Q: A tyrosine sits on a strand of this target, with acidic residues nearby. What are the two proteins?

A: The target is a BrnT family toxin from Bradymonadales, and the binder is a nanobody. All structures here are models of the pair, and every binding outcome is predicted from them, not measured.

Q: Here is the target: MDTGYIWDERKYLMVQEKHGVTFAEVVDVMESEVSMYFEDPQGNPGRDMCVGPTKEGRMLQVIISDEDLPLYRIVTAFPASKEWQDEFKH

And the starting nanobody: QVQLQESGGGLVQAGGSLRLSCAASGTISSIYRMGWYRQAPGKEREFVATITSSGRPSYADSVKGRFTISRDNAKNTVYLQMNSLKPEDTAVYYCAVRGSRGPRGLYWGQGTQVTVSS

Here is the predicted structure of the unmutated complex.
């Protein structure tokens, strides 16, 4: 049984329209060897943030929840801010 | 490369208490989030509780008020205090940890059995 990713369809469509971020890009980031994990900057205790590159080098912030494991829940995603790109490099 | 060792499972009467522990060891340089999941026979693994490195917990609705998660960062160990246990809490309990780097960043233990008799 493969590990799967899930993303609420309405939220995904909003993210895709607003930011042009695809599900495939988010999976790239989640599976990247170089991705880093941080506490959710909004302070939600059930969420974490992944910062990392897609295969084409686009830096994303991906908000995740471990509450649906073994399915990996994507909450939202967007292009990484300068601040978080700087944190990634540290 | 991360090894997780759960302990503290066992058989207990309904209404009783157990305390689970899970120690992480290996090459992980930091452990960001630690948590507990459980799997009853014939069911999918489900969320129980998580705790961040700063000590912020989150719980499944079914265990709120009965279970308490805590951690000792110096020992890379997470605990689950389970009070007011019910037969429906019977499951294999797994710990999981999220390191600060790498694909998905998540590592799983082998599990410990908790059995609650009526």
């Amino acid at each position: 049984m493969d590990t799967g990713y899930i993303w609420d369809e309405r939220k995904y469509l909003m993210v895709q329209e607003k930011h042009g971020v695809t599900f495939a890009e988010v999976v790239d980031v989640m599976e990247s060897e170089v991705s880093m994990y941080f506490e959710d900057p909004q302070g939600n205790p059930g969420r974490d943030m992944c910062v990392g590159p897609t295969k084409e080098g686009r830096m994303l912030q991906v908000i995740i929840s471990d509450e649906d494991l073994p399915l990996y829940r994507i909450v939202t995603a967007f292009p990484a801010s300068k601040e978080w790109q700087d944190e990634f490099k540290h | 490369q991360v090894q997780l060792q759960e302990s503290g499972g066992g058989l207990v009467q309904a209404g009783g208490s157990l305390r689970l522990s899970c120690a992480a060891s290996g090459t992980i340089s930091s452990i960001y989030r630690m948590g507990w999941y459980r799997q009853a026979p014939g069911k999918e693994r489900e969320f129980v509780a998580t705790i961040t490195s700063s000590g912020r917990p989150s719980y499944a609705d079914s265990v709120k008020g009965r279970f308490t998660i805590s951690r000792d960062n110096a020992k890379n160990t997470v605990y689950l205090q389970m009070n007011s246990l019910k037969p429906e809490d019977t499951a294999v309990y797994y710990c999981a940890v999220r390191g600060s780097r790498g694909p998905r960043g998540l590592y799983w233990g082998q599990g410990t059995q908790v059995t609650v008799s009526s």

Where is that tyrosine?

A: It is the target's Tyr37, beside the binder's CDR3 loop. Numbering is sequential along each chain, not an antibody scheme. Each candidate is compared with the baseline, the best design so far.

Q: The binder's Arg33, in CDR1, salt-bridges target Asp48 and hydrogen-bonds to the backbone of Pro45 and Arg47. Is R33D likely to strengthen binding?

A: No, it probably weakens it greatly. No reliable pose emerges. Aspartate would presumably bring like charges together near Asp48.

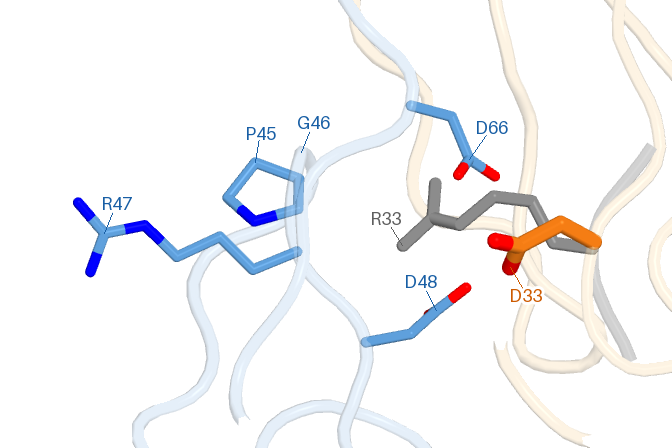
R33D overlaid on the earlier pose near target Pro45, Arg47 and Asp48, with the old side chain gray, the new orange and target residues blue. Each close-up shows one of several predicted models, with close polar atoms joined by dashes; some don't hold up in repeat predictions, and the text doesn't count them.

Q: With R33G replacing that same arginine, would the complex be more or less stable?

A: Much less stable, by prediction, again without a dependable pose. Glycine adds no repelling charge, so losing arginine's bonds seems damaging in itself.

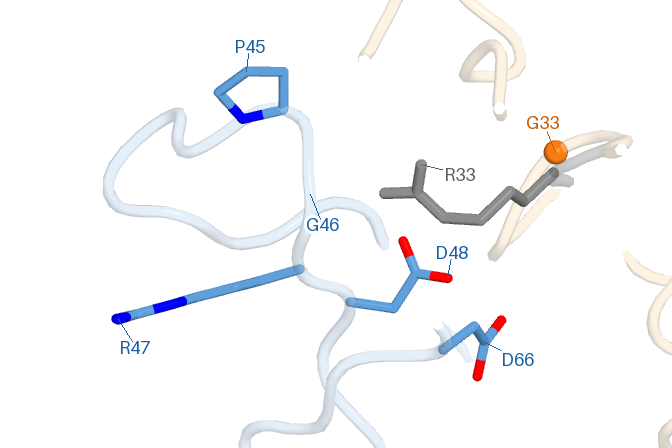
R33G overlaid on the earlier pose near target Pro45, Arg47 and Asp48.

Q: In CDR3, Arg98 rests against target Tyr37 and salt-bridges Asp48 and Asp66. Does R98Y make a weaker binder?

A: Yes, far weaker in the prediction, and its placement is uncertain. Tyrosine cannot form salt bridges, which probably matters between two aspartates.

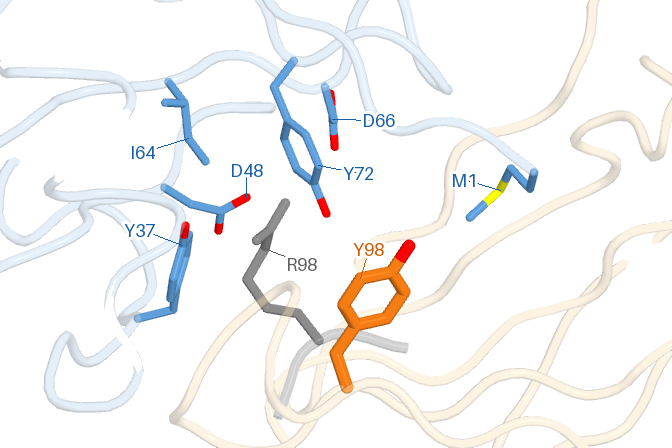
R98Y with target Tyr37, Asp48 and Asp66.

Q: Thr52, in CDR2, touches and hydrogen-bonds to target Glu39. Is T52S expected to enhance or reduce affinity?

A: It is expected to enhance it, and this candidate becomes the baseline. Serine keeps the hydrogen bond. Binder Arg33 gains contact with target Gly46, while the binder's own Tyr37 stops packing against Asp66. Dropping a methyl may ease the fit, though the contacts give no clear explanation.

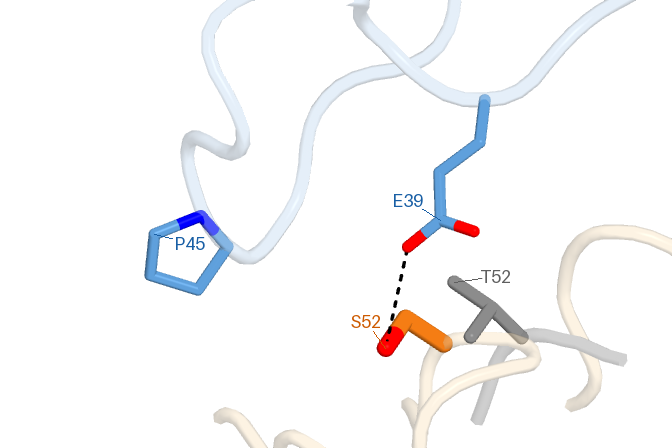
T52S with target Glu39 and Pro45.

Q: Pro103, in CDR3, lies against target Glu31, Ser32 and Glu33. Is P103K likely to strengthen binding?

A: No, it is probably neutral, so proline stays. Lysine salt-bridges Glu31 but leaves the other two, perhaps an even trade.

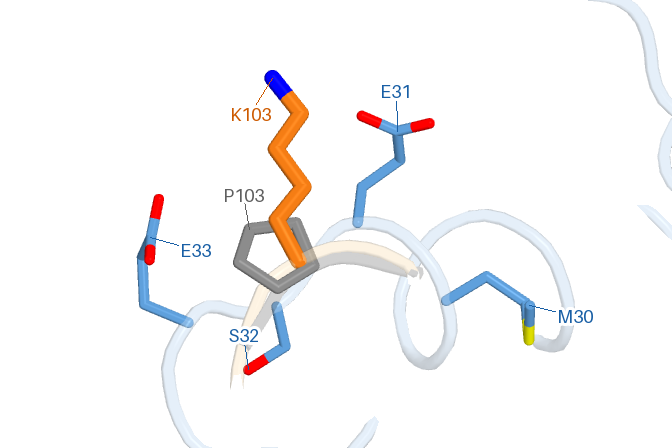
P103K with target Glu31, Ser32 and Glu33.

Q: Would R98F, at the arginine beside the target's aspartates, make the complex more or less stable?

A: The prediction is far less stable, with no trustworthy pose. As with tyrosine, a ring apparently cannot replace arginine's polar interactions.

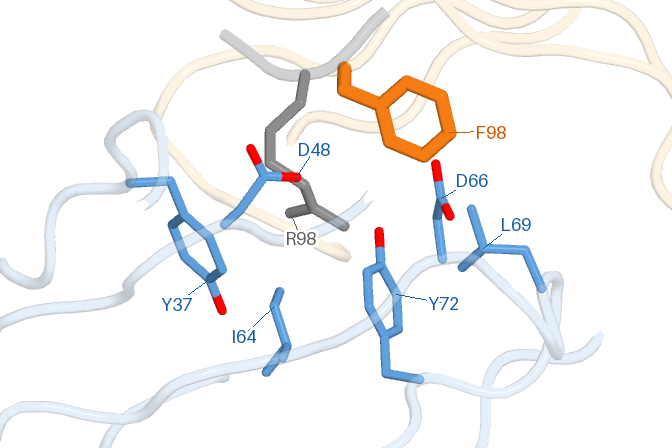
R98F with target Tyr37, Asp48 and Asp66.

Q: Gly102, in CDR3, makes a backbone-to-backbone hydrogen bond with target Ser35. Does G102L weaken the binder?

A: Yes, predicted binding is weaker. That bond disappears, and leucine only grazes target Tyr37. Binder Arg33 gains a salt bridge to Asp66, but hydrogen bonds to the target's Arg47, Asp66 and Glu67 are lost. The loop may need glycine's flexibility.

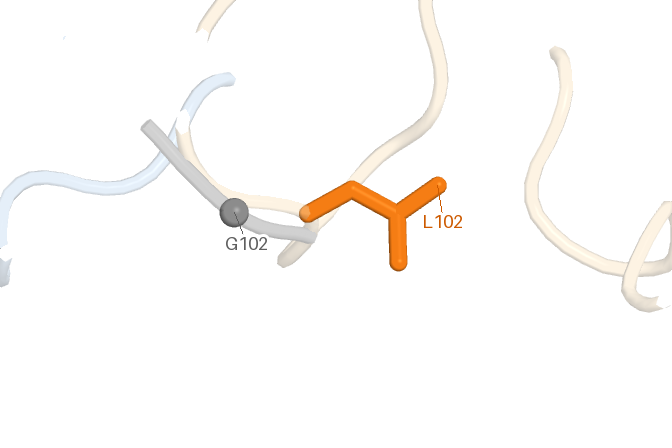
G102L with the old binder overlaid on the new pose and no target residue close enough to draw.

Q: Leu106, in CDR3, packs against target Leu69 and Tyr72. Should L106K enhance or reduce affinity?

A: A large reduction is expected, and the models find no convincing pose. Lysine probably puts a charge into a hydrophobic patch.

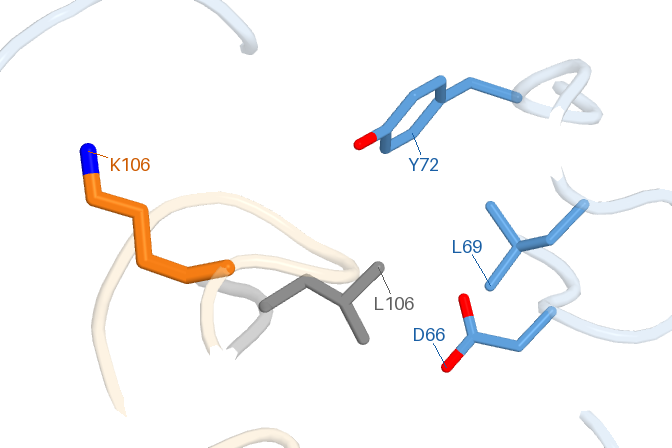
L106K overlaid on the earlier pose near target Asp66, Leu69 and Tyr72.

Q: Neighboring Gly105 only brushes target Tyr37. Is G105W likely to strengthen binding?

A: No, probably neutral, and glycine remains. Tryptophan fits against target Met30, Tyr37, Ile64 and Tyr72, and CDR1 gains polar contacts, but binder Arg104 loses its salt bridge to Glu31. Gains and losses may cancel.

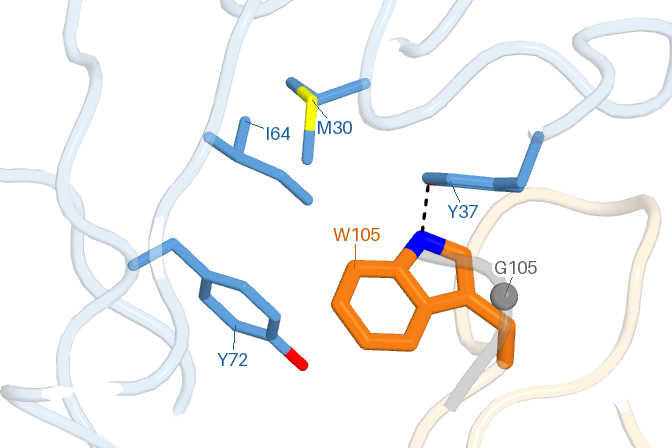
G105W with target Met30, Tyr37, Ile64 and Tyr72.

Q: Ser100, in CDR3, pairs its backbone with that of target Tyr37. Would S100V leave the complex more or less stable?

A: About equally stable in the models, so the baseline holds. Valine loses the pairing and scarcely meets Tyr37, and binder Ser58 loses its bond to Glu67. The contacts do not explain why this costs so little.

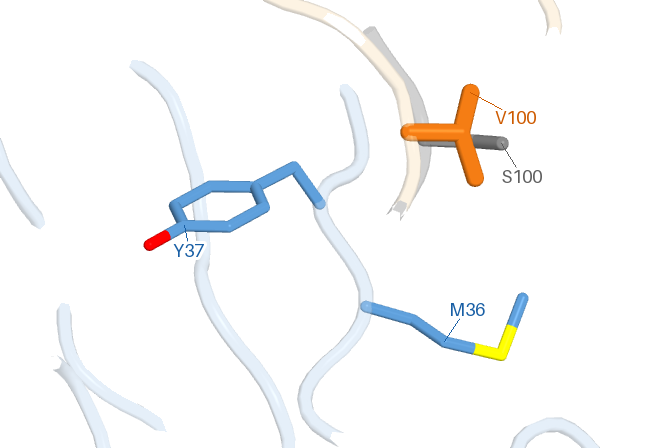
S100V with target Met36 and Tyr37.

Q: Thr50, in CDR2, has no lasting contact with the target. Does T50I make the binder weaker?

A: Yes, it is predicted to. Isoleucine just skims target Gly46. Threonine might help shape the binding surface, but the contacts leave the cause open.

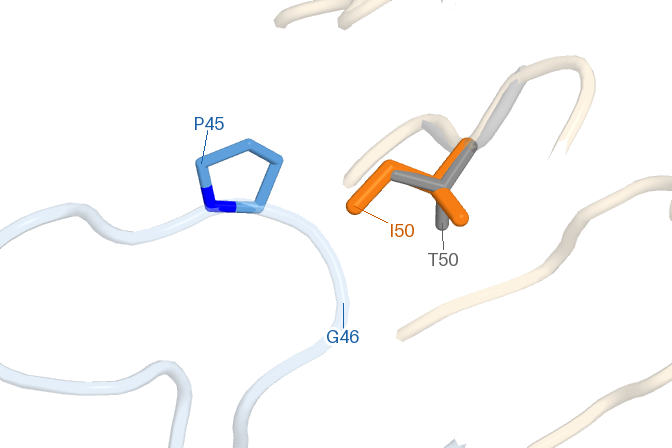
T50I near target Pro45 and Gly46, with the old binder overlaid on the new pose.

Q: R98K puts another positive residue beside the target's aspartates. Is it expected to enhance or reduce affinity?

A: To reduce it sharply, the prediction says, with no settled pose. Charge alone seems insufficient. Arginine's longer reach and broad, hydrogen-bonding guanidinium group are probably what all three substitutes lack.

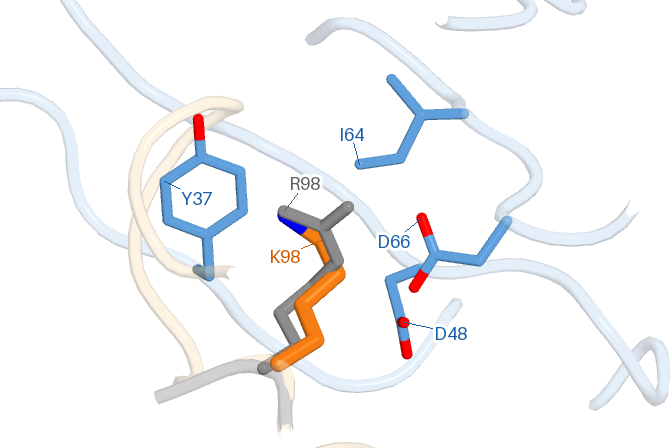
R98K overlaid on the earlier pose near target Tyr37, Asp48 and Asp66.

Q: Ser58, in CDR2, hydrogen-bonds to target Glu67. Is S58Q likely to strengthen binding?

A: No, it probably weakens it. Glutamine keeps that bond and adds one to the backbone of target Gly46, so the contacts do not account for the loss. Immobilizing a longer side chain may carry a cost.

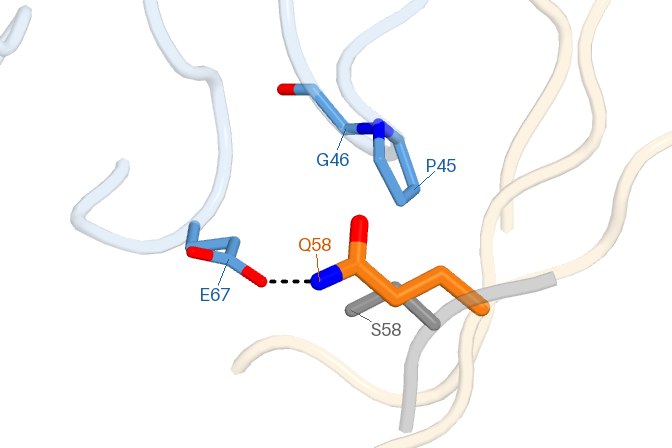
S58Q with target Gly46 and Glu67.

Q: With G102M, at the glycine bonded to target Ser35, would the complex be more or less stable?

A: Less stable, as modeled. Like leucine, methionine loses the backbone bond and hardly reaches target Tyr37, suggesting that bulk disturbs this turn.

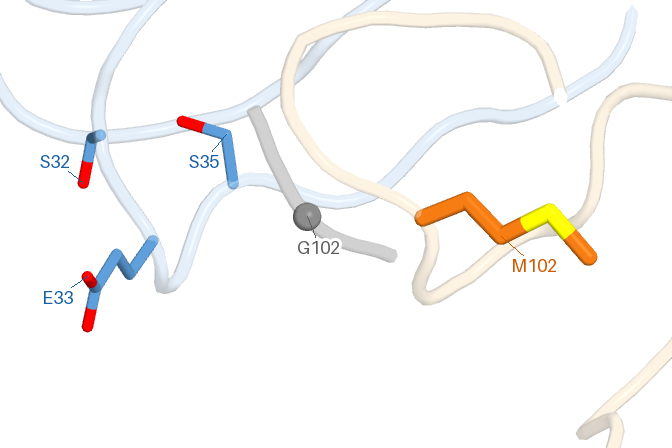
G102M with target Ser32, Glu33 and Ser35.

Q: In the baseline, Tyr32 of CDR1 lies against target Tyr37, Phe38 and Glu39. Does Y32R make a weaker binder?

A: No, a far stronger one is predicted, and it becomes the baseline, retaining T52S. Arginine packs against target Tyr37 and hydrogen-bonds to its backbone, while binder Ser52 nestles against Glu39. The new bond probably helps. Positive charge may also suit this acidic surface, although Arg32 forms no salt bridge.

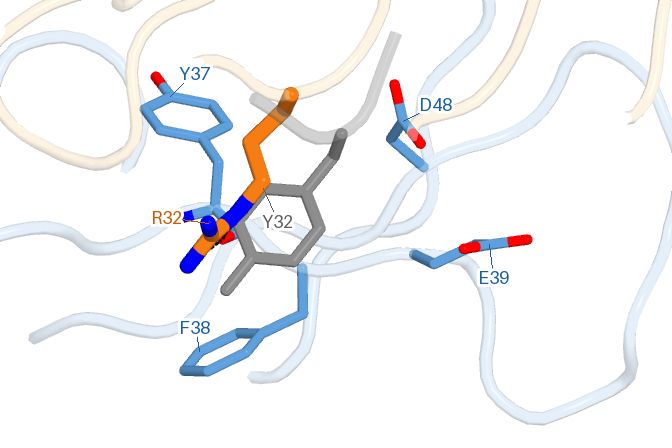
Y32R with target Tyr37, Phe38, Glu39 and Asp48.

Q: Is S100A, at the serine paired with target Tyr37, expected to enhance or reduce affinity?

A: It is expected to do neither, so serine stays. Alanine keeps the backbone bond, while binder Arg104 loses contact with target Tyr5. Together with valine's result, this suggests the hydroxyl is dispensable.

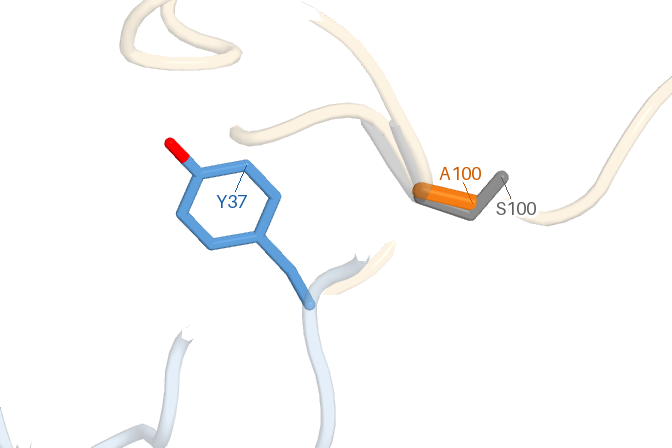
S100A with target Tyr37.

Q: Which design is best overall?

A: The one carrying T52S and Y32R, with a confidently modeled interface and predicted binding far better than at the start.

Its sequence is: QVQLQESGGGLVQAGGSLRLSCAASGTISSIRRMGWYRQAPGKEREFVATISSSGRPSYADSVKGRFTISRDNAKNTVYLQMNSLKPEDTAVYYCAVRGSRGPRGLYWGQGTQVTVSS

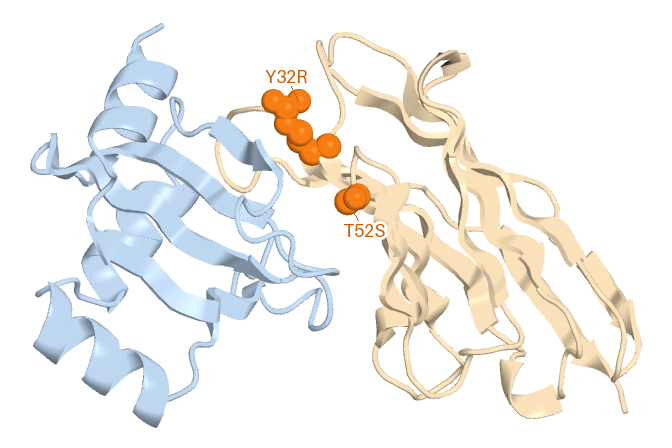
The final complex, with the target pale blue, the binder pale orange and the side chains that differ from the start as orange spheres.

Q: What does this target want from a binder?

A: The predictions favor arginines at binder positions 33 and 98, facing target Asp48 and Asp66, and at 32, reaching the backbone of target Tyr37. They favor serines at 52 and 58 for the target's Glu39 and Glu67, glycine at 102 for the backbone bond to Ser35, and hydrophobic leucine at 106 against Leu69 and Tyr72. Binder Arg104 also makes broad contact, though it is untested.

Positions 100, 103 and 105 tolerate the mutations tried without predicted gain, so extra contacts alone are a poor guide. The predictions argue against replacing Arg33 or Arg98, even with lysine at 98, against charge at 106, and against larger side chains at 50, 58 and 102.